Scientist: The target is eL30, a protein of the large subunit of the eukaryotic ribosome. Where on it is our nanobody modelled to sit?

Colleague: On a mostly helical surface that mixes nonpolar, aromatic and basic side chains. All structures here are computed, and each edit's effect is inferred from a model's rating of the interface, not measured.

Scientist: The target sequence is: MAKKSKKNAGDNINAKLQLVMKSGKYQFGRKSCLKALRTGKGKLVVVSSNCPPIQRSVIEYYAMLSKCGVHDYHGDNNDLGTACGKLFRISCLIITDVGDSDIIKTNE

The starting nanobody is: EVQLVESGGGLVQPGRSLTLSCAASGFTVSDAIMGWYRQAPGKQRELVAAIVDERTIYADSVKGRFTISRDNAKNSIYLQMNSLRPEDTALYYCAALLEDVDTDYWGQGTQVTVSS

Predicted complex (target, then binder):
């Protein structure tokens, strides 16, 4: 008798992020995110639930100008860091190449 | 200890000008993201202006009327508000994000009321 795991939304986004980490291009942190947004290279920005308000506001501003999507991750900077397979907290990251991931299709 | 102290708010008639000041202590303003936020009754707090890596950002609603500036010698930032409108009425906050911390620092706010 085969058992089927139920997916929830957090598990799906984490798997898509892991695939970006393996096959795509990305940068972590405020300065790298802002630089990529200003140069028009961002495809999607992901922000943690506890991203500082000023940092979020500035990221959203530049994302709007460059027509880059913003995804509100349902987890704090510890959860987002773990989801990306890192030993550090991540308040924001920018994806410049999704690689094999379909992360953008689900983040309409 | 990090502190932000706003001043310069008040009651003004439409079309007039005000300058808000924010004195910072416990850090150097040039090493931080500095910004002005405002919150009107019944509305969410919104970004008005910010200085990020020597660049300035303005909300569309204030662009061309408001100017953010920084004075490193006084360790302060300012918001010059020209051509004030009733919809600019709000509690204005100075805010800072320091490079080595994960949280914003906020002042107590200064009230700006634009009314006849």
């Amino acid at each position: 008798m085969a058992k089927k795991s139920k997916k929830n939304a957090g598990d799906n986004i984490n798997a898509k992020l892991q695939l970006v980490m393996k096959s795509g291009k990305y940068q972590f942190g405020r300065k790298s995110c802002l630089k990529a947004l200003r140069t028009g290279k961002g495809k999607l920005v992901v922000v943690s639930s506890n991203c500082p308000p000023i940092q979020r506001s500035v990221i959203e501003y530049y994302a709007m100008l460059s027509k880059c999507g913003v995804h509100d991750y349902h987890g704090d900077n510890n959860d987002l860091g773990t989801a990306c397979g890192k030993l550090f907290r991540i308040s924001c990251l920018i994806i410049t190449d999704v690689g094999d991931s379909d992360i953008i299709k689900t983040n309409e | 200890e990090v502190q932000l102290v706003e001043s310069g708010g008040g009651l003004v008639q439409p079309g007039r000008s005000l300058t808000l000041s924010c004195a910072a202590s416990g850090f150097t303003v040039s090493d931080a993201i500095m910004g002005w936020y405002r919150q009107a009754p019944g509305k969410q707090r919104e970004l008005v202006a910010a200085i990020v890596d020597e660049r300035t950002i303005y909300a569309d609603s204030v662009k061309g009327r408001f100017t953010i500036s920084r004075d490193n010698a006084k360790n302060s930032i300012y918001l010059q508000m020209n051509s004030l409108r009733p919809e600019d009425t709000a509690l204005y906050y100075c805010a800072a994000l320091l490079e080595d911390v994960d949280t914003d620092y906020w002042g107590q706010g200064t009230q700006v009321t634009v009314s006849s």

Numbering is sequential along each chain and follows no antibody scheme. How do the two meet?

Colleague: The binder's Ile33 in CDR1, Leu97 in CDR3 and framework Tyr37 surround target Ile54. CDR2 lies along target Val58, Tyr61 and Tyr62, while CDR3 also reaches target Arg30, Lys31, Pro52 and Pro53.

Scientist: The first design combines p.Arg55Asp and p.Asp104Trp. In CDR2, Arg55 sits near target Arg38. In CDR3, Asp104 touches target Pro52, Pro53 and Ile54, hydrogen-bonding to the Ile54 backbone. What happens?

Colleague: It ranks higher and becomes the working design. Asp55 hydrogen-bonds to target Tyr62, and Trp104 covers both prolines, though it and binder Ala95 lose touch with target Ile54. Relieving repulsion between the arginines may help, but this comparison cannot separate the edits.

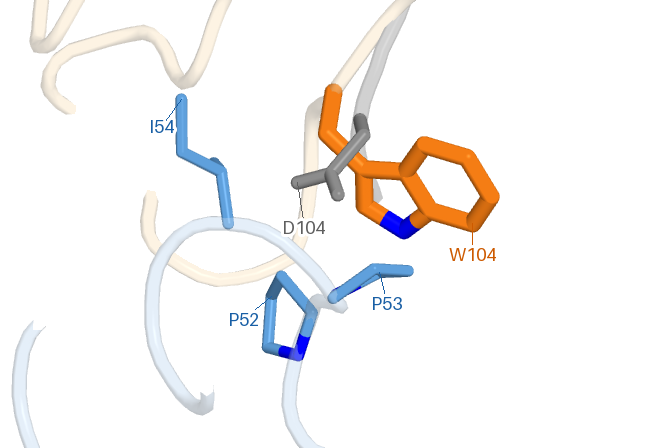
The p.Asp104Trp edit, with the old side chain gray, the new one orange, and target Pro52, Pro53 and Ile54 blue. Only one of the repeated predictions is pictured each time, with dashes for its possible hydrogen bonds; the text follows the consensus of the predictions, so the two can differ.

Scientist: What about p.Val101Ser in CDR3, where the valine only grazes target Arg30?

Colleague: That is predicted to be advantageous, and it joins the working design. Ser101 has no consistent target partner, while binder Tyr37 gains a hydrogen bond to the backbone of target Ile54. A small polar residue may suit this loop position better than a valine with little to bury against.

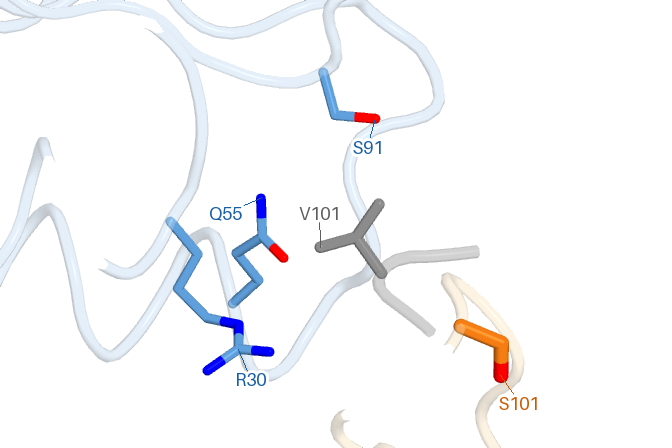
The p.Val101Ser edit, with target Arg30, Gln55 and Ser91.

Scientist: Binder Ile33 rests against target Arg30 and Ile54. How does p.Ile33Leu fare?

Colleague: It ranks about level, so the working design keeps isoleucine. Leu33 touches target Ile54 and Val58, and binder Glu99 loses its salt bridge to target Lys31. Either nonpolar isomer seems able to cover this patch.

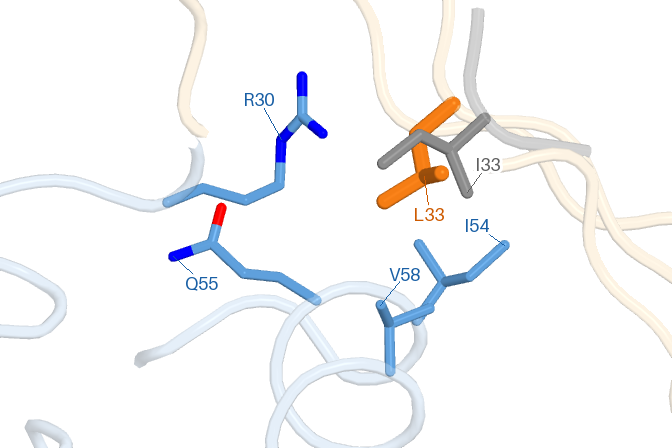
The p.Ile33Leu edit among target Arg30, Ile54, Gln55 and Val58.

Scientist: In CDR2, Ile57 nestles against target Val58, Tyr61 and Tyr62. What does p.Ile57Tyr do?

Colleague: The design ranks far lower, and the nanobody can no longer be placed reliably. There are no new contacts to interpret, but a broad, rigid ring may not fit where isoleucine does.

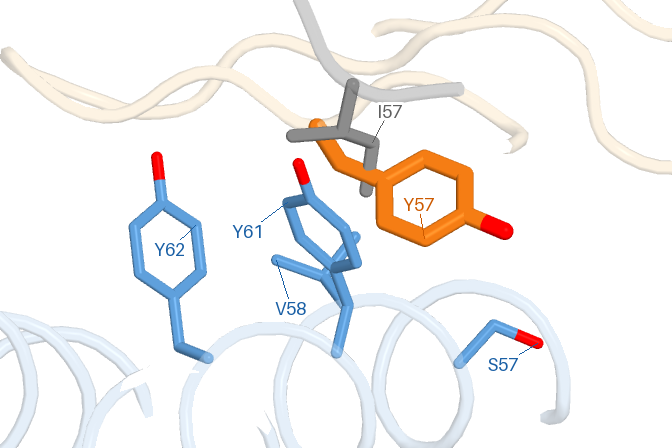
The p.Ile57Tyr edit, with target Ser57, Val58, Tyr61 and Tyr62.

Scientist: Next come p.Thr103Tyr and p.Trp104Asp in CDR3. Thr103 has no lasting target contact, and Trp104 covers target Pro52 and Pro53.

Colleague: The pair is predicted to be tolerated, without being carried forward. Tyr103 skims target Pro52, while Asp104 touches Pro52 and Ile54 and regains its backbone hydrogen bond. Binder Asp102 also forms a salt bridge with target Arg89, yet the rearranged contacts bring no net gain.

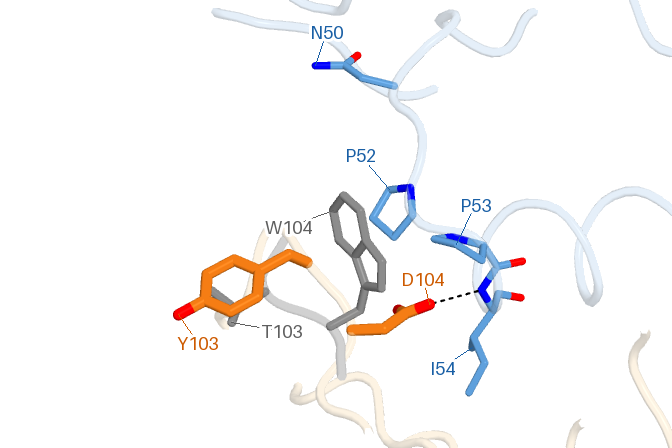
The p.Trp104Asp and p.Thr103Tyr edits, with target Asn50, Pro52, Pro53 and Ile54.

Scientist: And p.Ile33Thr with p.Ile57Phe? The first isoleucine meets target Arg30 and Ile54, the second target Val58, Tyr61 and Tyr62.

Colleague: Together they are predicted to be severely damaging, with no dependable model of the complex. Threonine offers less nonpolar surface, and phenylalanine again puts a ring at binder position 57. Either could be responsible.

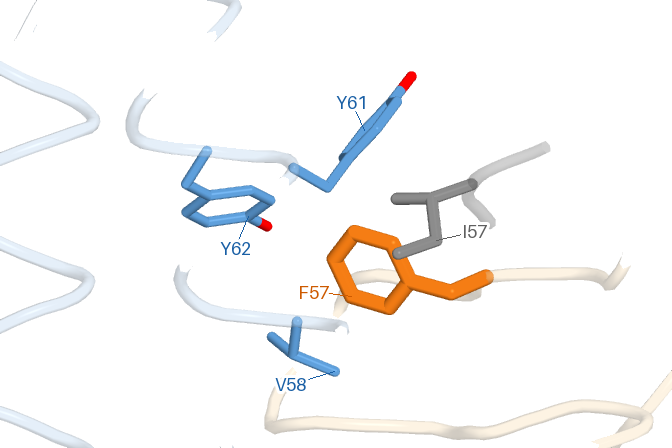
The p.Ile57Phe edit beside target Val58, Tyr61 and Tyr62.

Scientist: Suppose p.Ile57Phe, at that same patch, comes with p.Val52Asp in CDR2. Binder Val52 leans on target Val58.

Colleague: This also ranks far lower, and how the chains meet is uncertain. Burying a carboxylate against valine would probably be costly, but the ring alone might account for the drop.

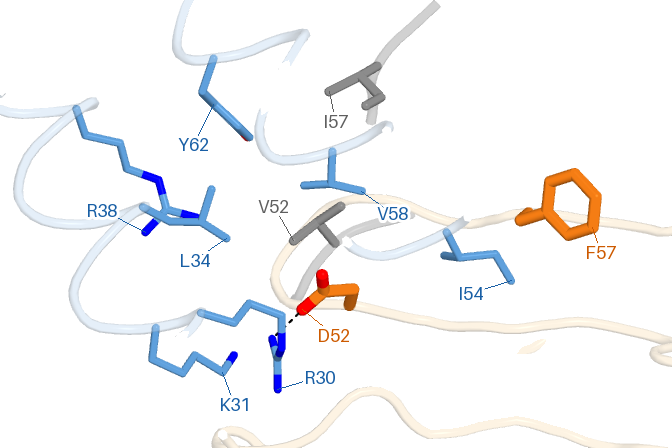
The p.Val52Asp and p.Ile57Phe edits, with target residues including Leu34, Arg38, Val58 and Tyr62.

Scientist: What of p.Asp55Glu with p.Trp104Ser? Asp55 hydrogen-bonds to target Tyr62, and Trp104 lies over the target's two prolines.

Colleague: The ranking is essentially unchanged, and the working design stays. Glu55 keeps the hydrogen bond and adds a salt bridge to target Arg38, while Ser104 only brushes target Pro52, Pro53 and Ile54. The edits could both be neutral, or could offset each other.

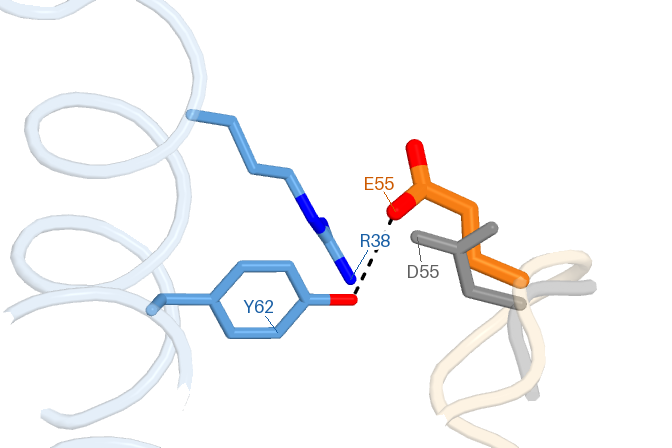
The p.Asp55Glu edit, with target Arg38 and Tyr62.

Scientist: Then take p.Trp104Asp alone, removing the ring from target Pro52 and Pro53.

Colleague: It ranks about the same, so Trp104 remains. Asp104 touches both prolines and target Ile54, hydrogen-bonding to the latter's backbone, which may make up for the ring. Since restoring the starting residue costs so little, p.Arg55Asp probably supplies the first design's gain.

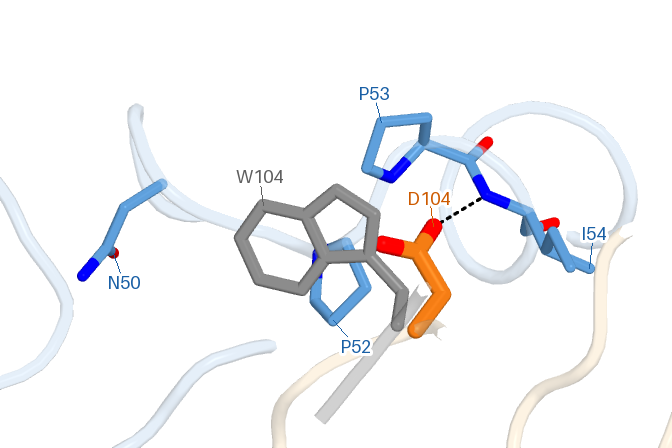
The p.Trp104Asp edit near target Asn50, Pro52, Pro53 and Ile54.

Scientist: Back in CDR1, what does p.Ile33Glu do where the isoleucine meets target Arg30 and Ile54?

Colleague: It is predicted to be highly damaging, and no trustworthy arrangement emerges. Despite the basic target residues nearby, this position seems to need nonpolar contact with target Ile54, which fits leucine being tolerated.

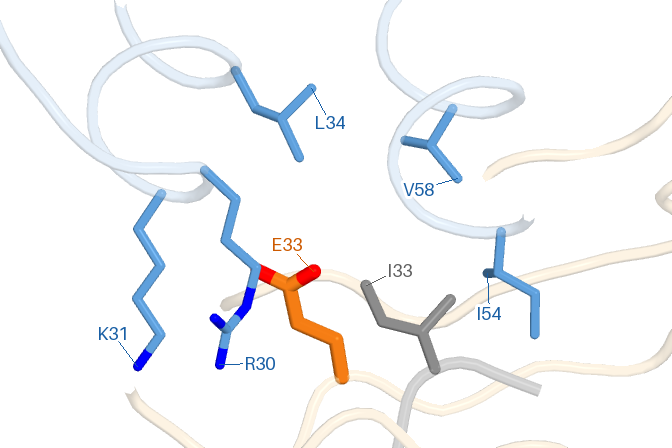
The p.Ile33Glu edit, with target Arg30, Lys31, Leu34, Ile54 and Val58.

Scientist: Consider p.Asp55Leu with p.Asp102Gly. Asp55 has its hydrogen bond to target Tyr62, and Asp102 in CDR3 sits against target Pro52.

Colleague: That design ranks far lower, with a complex too uncertain to read. Leucine's side chain cannot hydrogen-bond, glycine may loosen the loop, and two negative charges vanish opposite a site rich in basic residues. Which matters most is unresolved.

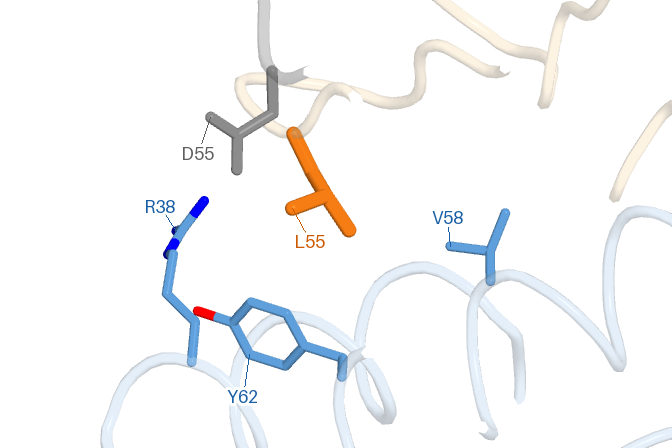
The p.Asp55Leu edit beside target Arg38, Val58 and Tyr62.

Scientist: Leu98 in CDR3 makes no persistent contact with the target. How does p.Leu98Pro rank?

Colleague: Far lower. Pro98 just reaches target Arg30, and binder Val52 loses its contact with target Val58. Those small changes hardly explain such a drop. Proline restricts the backbone and removes its amide hydrogen, so it may distort the loop that positions binder Leu97 and Glu99.

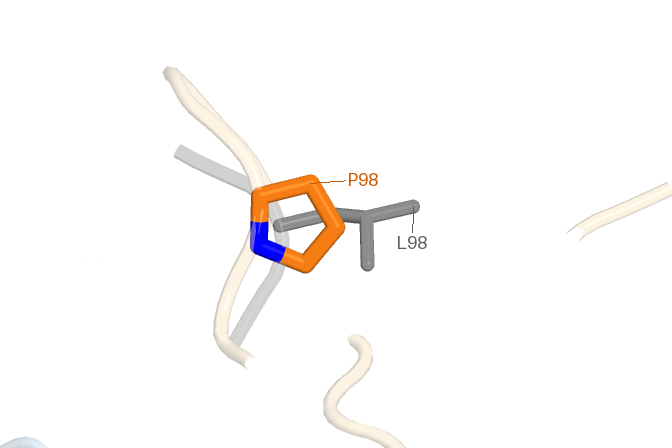
The p.Leu98Pro edit, with no target residue near enough to be drawn.

Scientist: What about p.Ile57Met, replacing the isoleucine against target Val58, Tyr61 and Tyr62?

Colleague: It is predicted to be strongly damaging. Met57 touches the same residues, so the contacts alone don't explain it. Taken with the aromatic variants, this suggests that isoleucine's compact, branched shape matters as well as its nonpolar character.

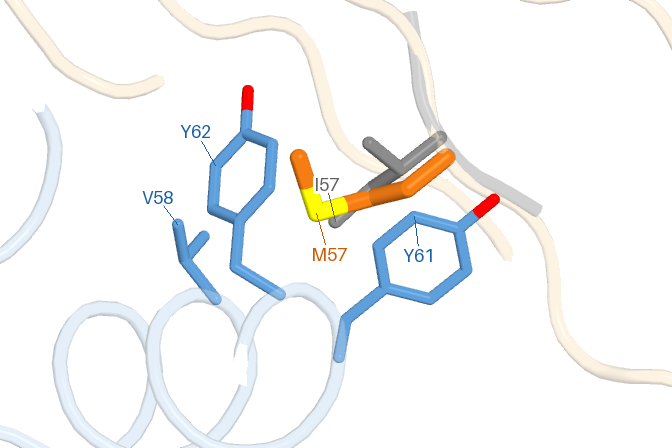
The p.Ile57Met edit, with target Val58, Tyr61 and Tyr62.

Scientist: In CDR3, Glu99 makes a backbone hydrogen bond to target Arg30 and a salt bridge with target Lys31. Does p.Glu99Asp change things?

Colleague: The rank hardly moves, and the working design retains glutamate. Asp99 forms salt bridges with both of those residues. Their long, flexible side chains can probably accommodate either length of acid.

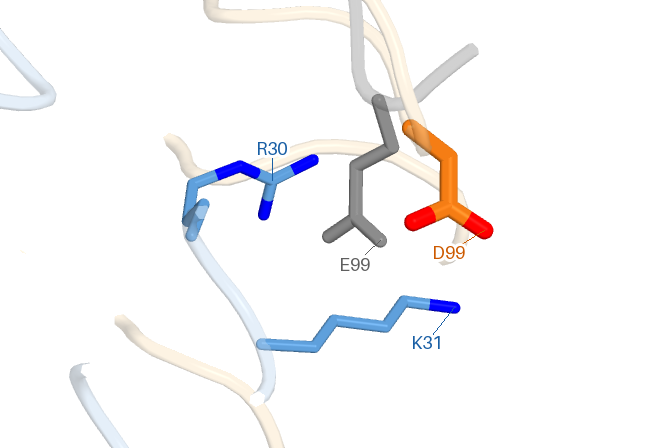
The p.Glu99Asp edit, with target Arg30 and Lys31.

Scientist: Now p.Met34Val with p.Trp104Tyr. Met34 in CDR1 makes glancing contact with target Ile54, and Trp104 covers target Pro52 and Pro53.

Colleague: This ranks higher, and both edits enter the working design. Val34 is still marginal to the interface, Tyr104 covers the same prolines, and binder Leu98 gains a backbone hydrogen bond to target Arg30. That bond also appears in designs that rank level, so it is not a sufficient explanation. The loops may settle better, but neither edit can be credited alone.

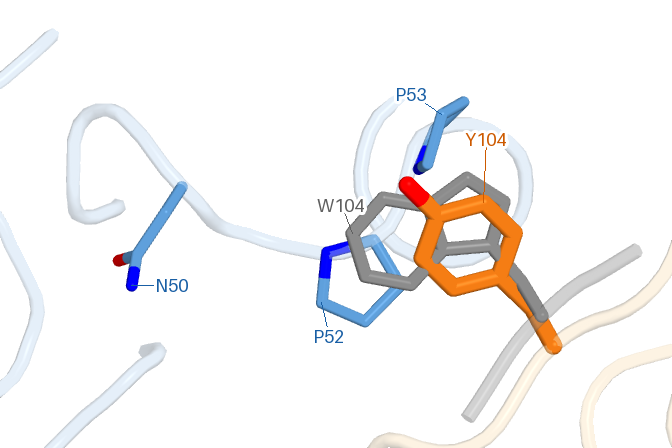
The p.Trp104Tyr edit beside target Asn50, Pro52 and Pro53.

Scientist: On that background, take p.Asp53Glu and p.Leu97Thr. Asp53 in CDR2 forms a salt bridge with target Arg38, and Leu97 touches target Arg30, Pro52, Ile54 and Gln55.

Colleague: The design ranks lower. Glu53 preserves the salt bridge, but Thr97 retains only target Ile54. Binder Val52 and Ser101 also lose their backbone hydrogen bonds to target Arg38 and Arg30, respectively. Threonine may leave space unfilled, though the two edits are confounded here.

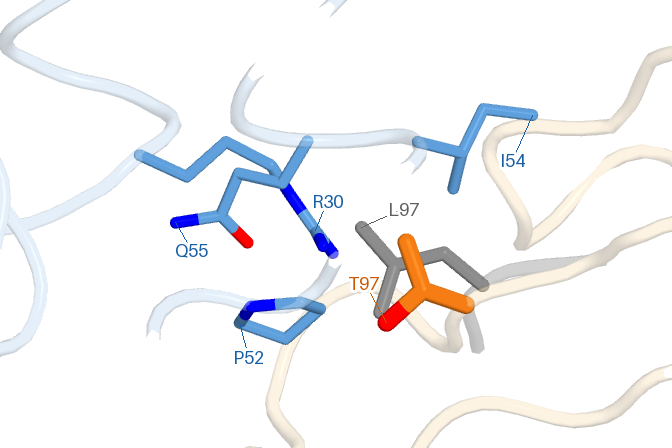
The p.Leu97Thr edit, with target Arg30, Pro52, Ile54 and Gln55.

Scientist: And p.Asp55Lys with p.Leu97Glu? Asp55 bonds to target Tyr62, while Leu97 again lies among target Arg30, Pro52, Ile54 and Gln55.

Colleague: The combination is predicted to be very damaging. Lys55 lies against target Arg38, bringing like charges together. Glu97 touches target Pro52, Pro53 and Ile54 and hydrogen-bonds to Ile54 and Gln55, but binder Val52, Leu98 and Ser101 lose their backbone hydrogen bonds to the target. The new bonds may not repay the cost of burying a charge, and either edit could contribute.

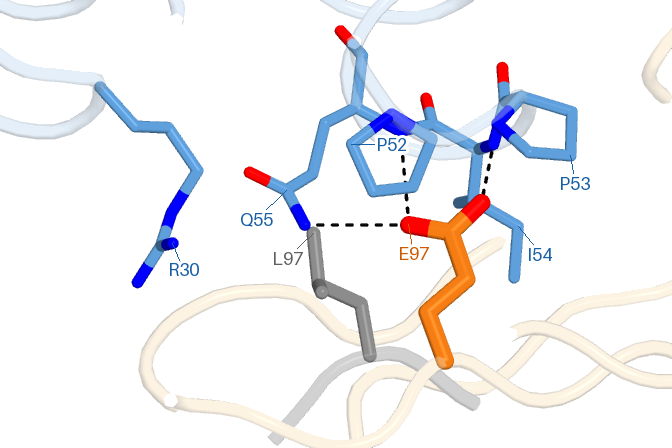
The p.Leu97Glu edit among target Arg30, Pro52, Pro53, Ile54 and Gln55.

Scientist: Within CDR2, how about p.Asp55Glu with p.Tyr58His? Asp55 hydrogen-bonds to target Tyr62, and Tyr58 scarcely reaches target Tyr61.

Colleague: They are predicted to be tolerated, leaving the working design as it is. Glu55 rests on target Tyr62, keeps the hydrogen bond and pairs with target Arg38, while His58 stays peripheral. Again, either acid seems acceptable at binder position 55.

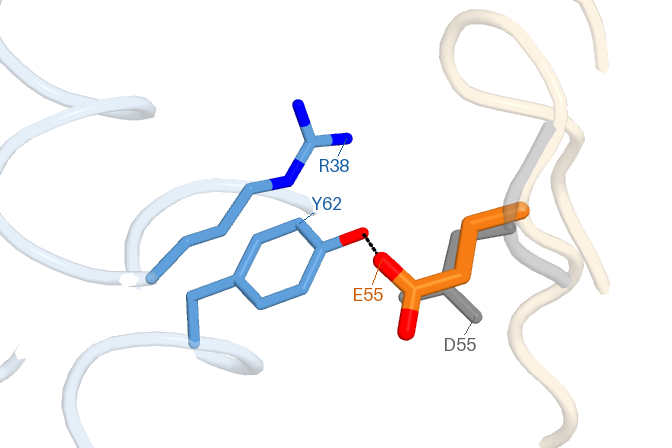
The p.Asp55Glu edit near target Arg38 and Tyr62.

Scientist: What does p.Leu97Thr do by itself, given the leucine's contacts with target Arg30, Pro52, Ile54 and Gln55?

Colleague: It ranks lower. Thr97 keeps only target Pro52 and Ile54, and the backbone hydrogen bonds from binder Val52 and Ser101 disappear again, although binder Asp55 gains a salt bridge with target Arg38. This edit alone is enough for a drop, probably because leucine fills the space more fully.

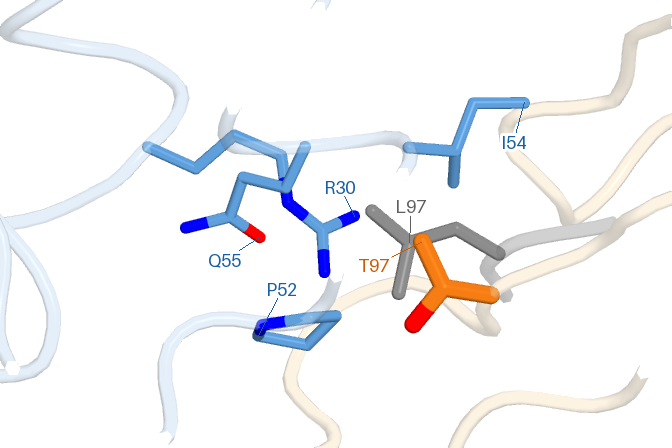
The p.Leu97Thr edit beside target Arg30, Pro52, Ile54 and Gln55.

Scientist: Which design ranks highest overall?

Colleague: The one carrying p.Met34Val, p.Arg55Asp, p.Val101Ser and p.Asp104Tyr relative to the start. It ranks far higher than the starting nanobody, and its interface is predicted with confidence.

Its sequence is: EVQLVESGGGLVQPGRSLTLSCAASGFTVSDAIVGWYRQAPGKQRELVAAIVDEDTIYADSVKGRFTISRDNAKNSIYLQMNSLRPEDTALYYCAALLEDSDTYYWGQGTQVTVSS

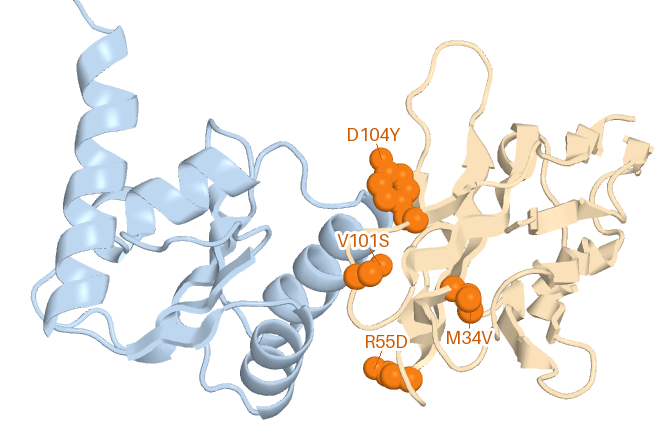
The whole final complex, with the target pale blue, the binder pale orange and side chains that differ from the start as orange spheres.

Scientist: So what does this target want from a binder?

Colleague: The predictions favor a closely fitted nonpolar core over target Ile54, Val58, Tyr61 and Tyr62. On the binder, that means isoleucine or leucine at 33, isoleucine at 57, leucine at 97 and probably valine at 52. Framework Tyr37, Leu47 and Trp106 add contacts around target Pro53 and Ser57, though no design varies them.

Around that core, they favor acidic binder residues: aspartate or glutamate at 55, near target Arg38 and Tyr62, and at 99, facing target Lys31. Binder Asp53 and Asp100 add salt bridges to target Arg38 and Lys31, respectively. Serine is preferred to valine at binder position 101, while 104 is permissive, with tyrosine in the top design.

They disfavor a ring or methionine at binder position 57, glutamate at 33, threonine at 97 and proline at 98. Acids at 52 or 97, leucine or a positive charge at 55, threonine at 33 and glycine at 102 also look risky, although that evidence comes only from paired edits.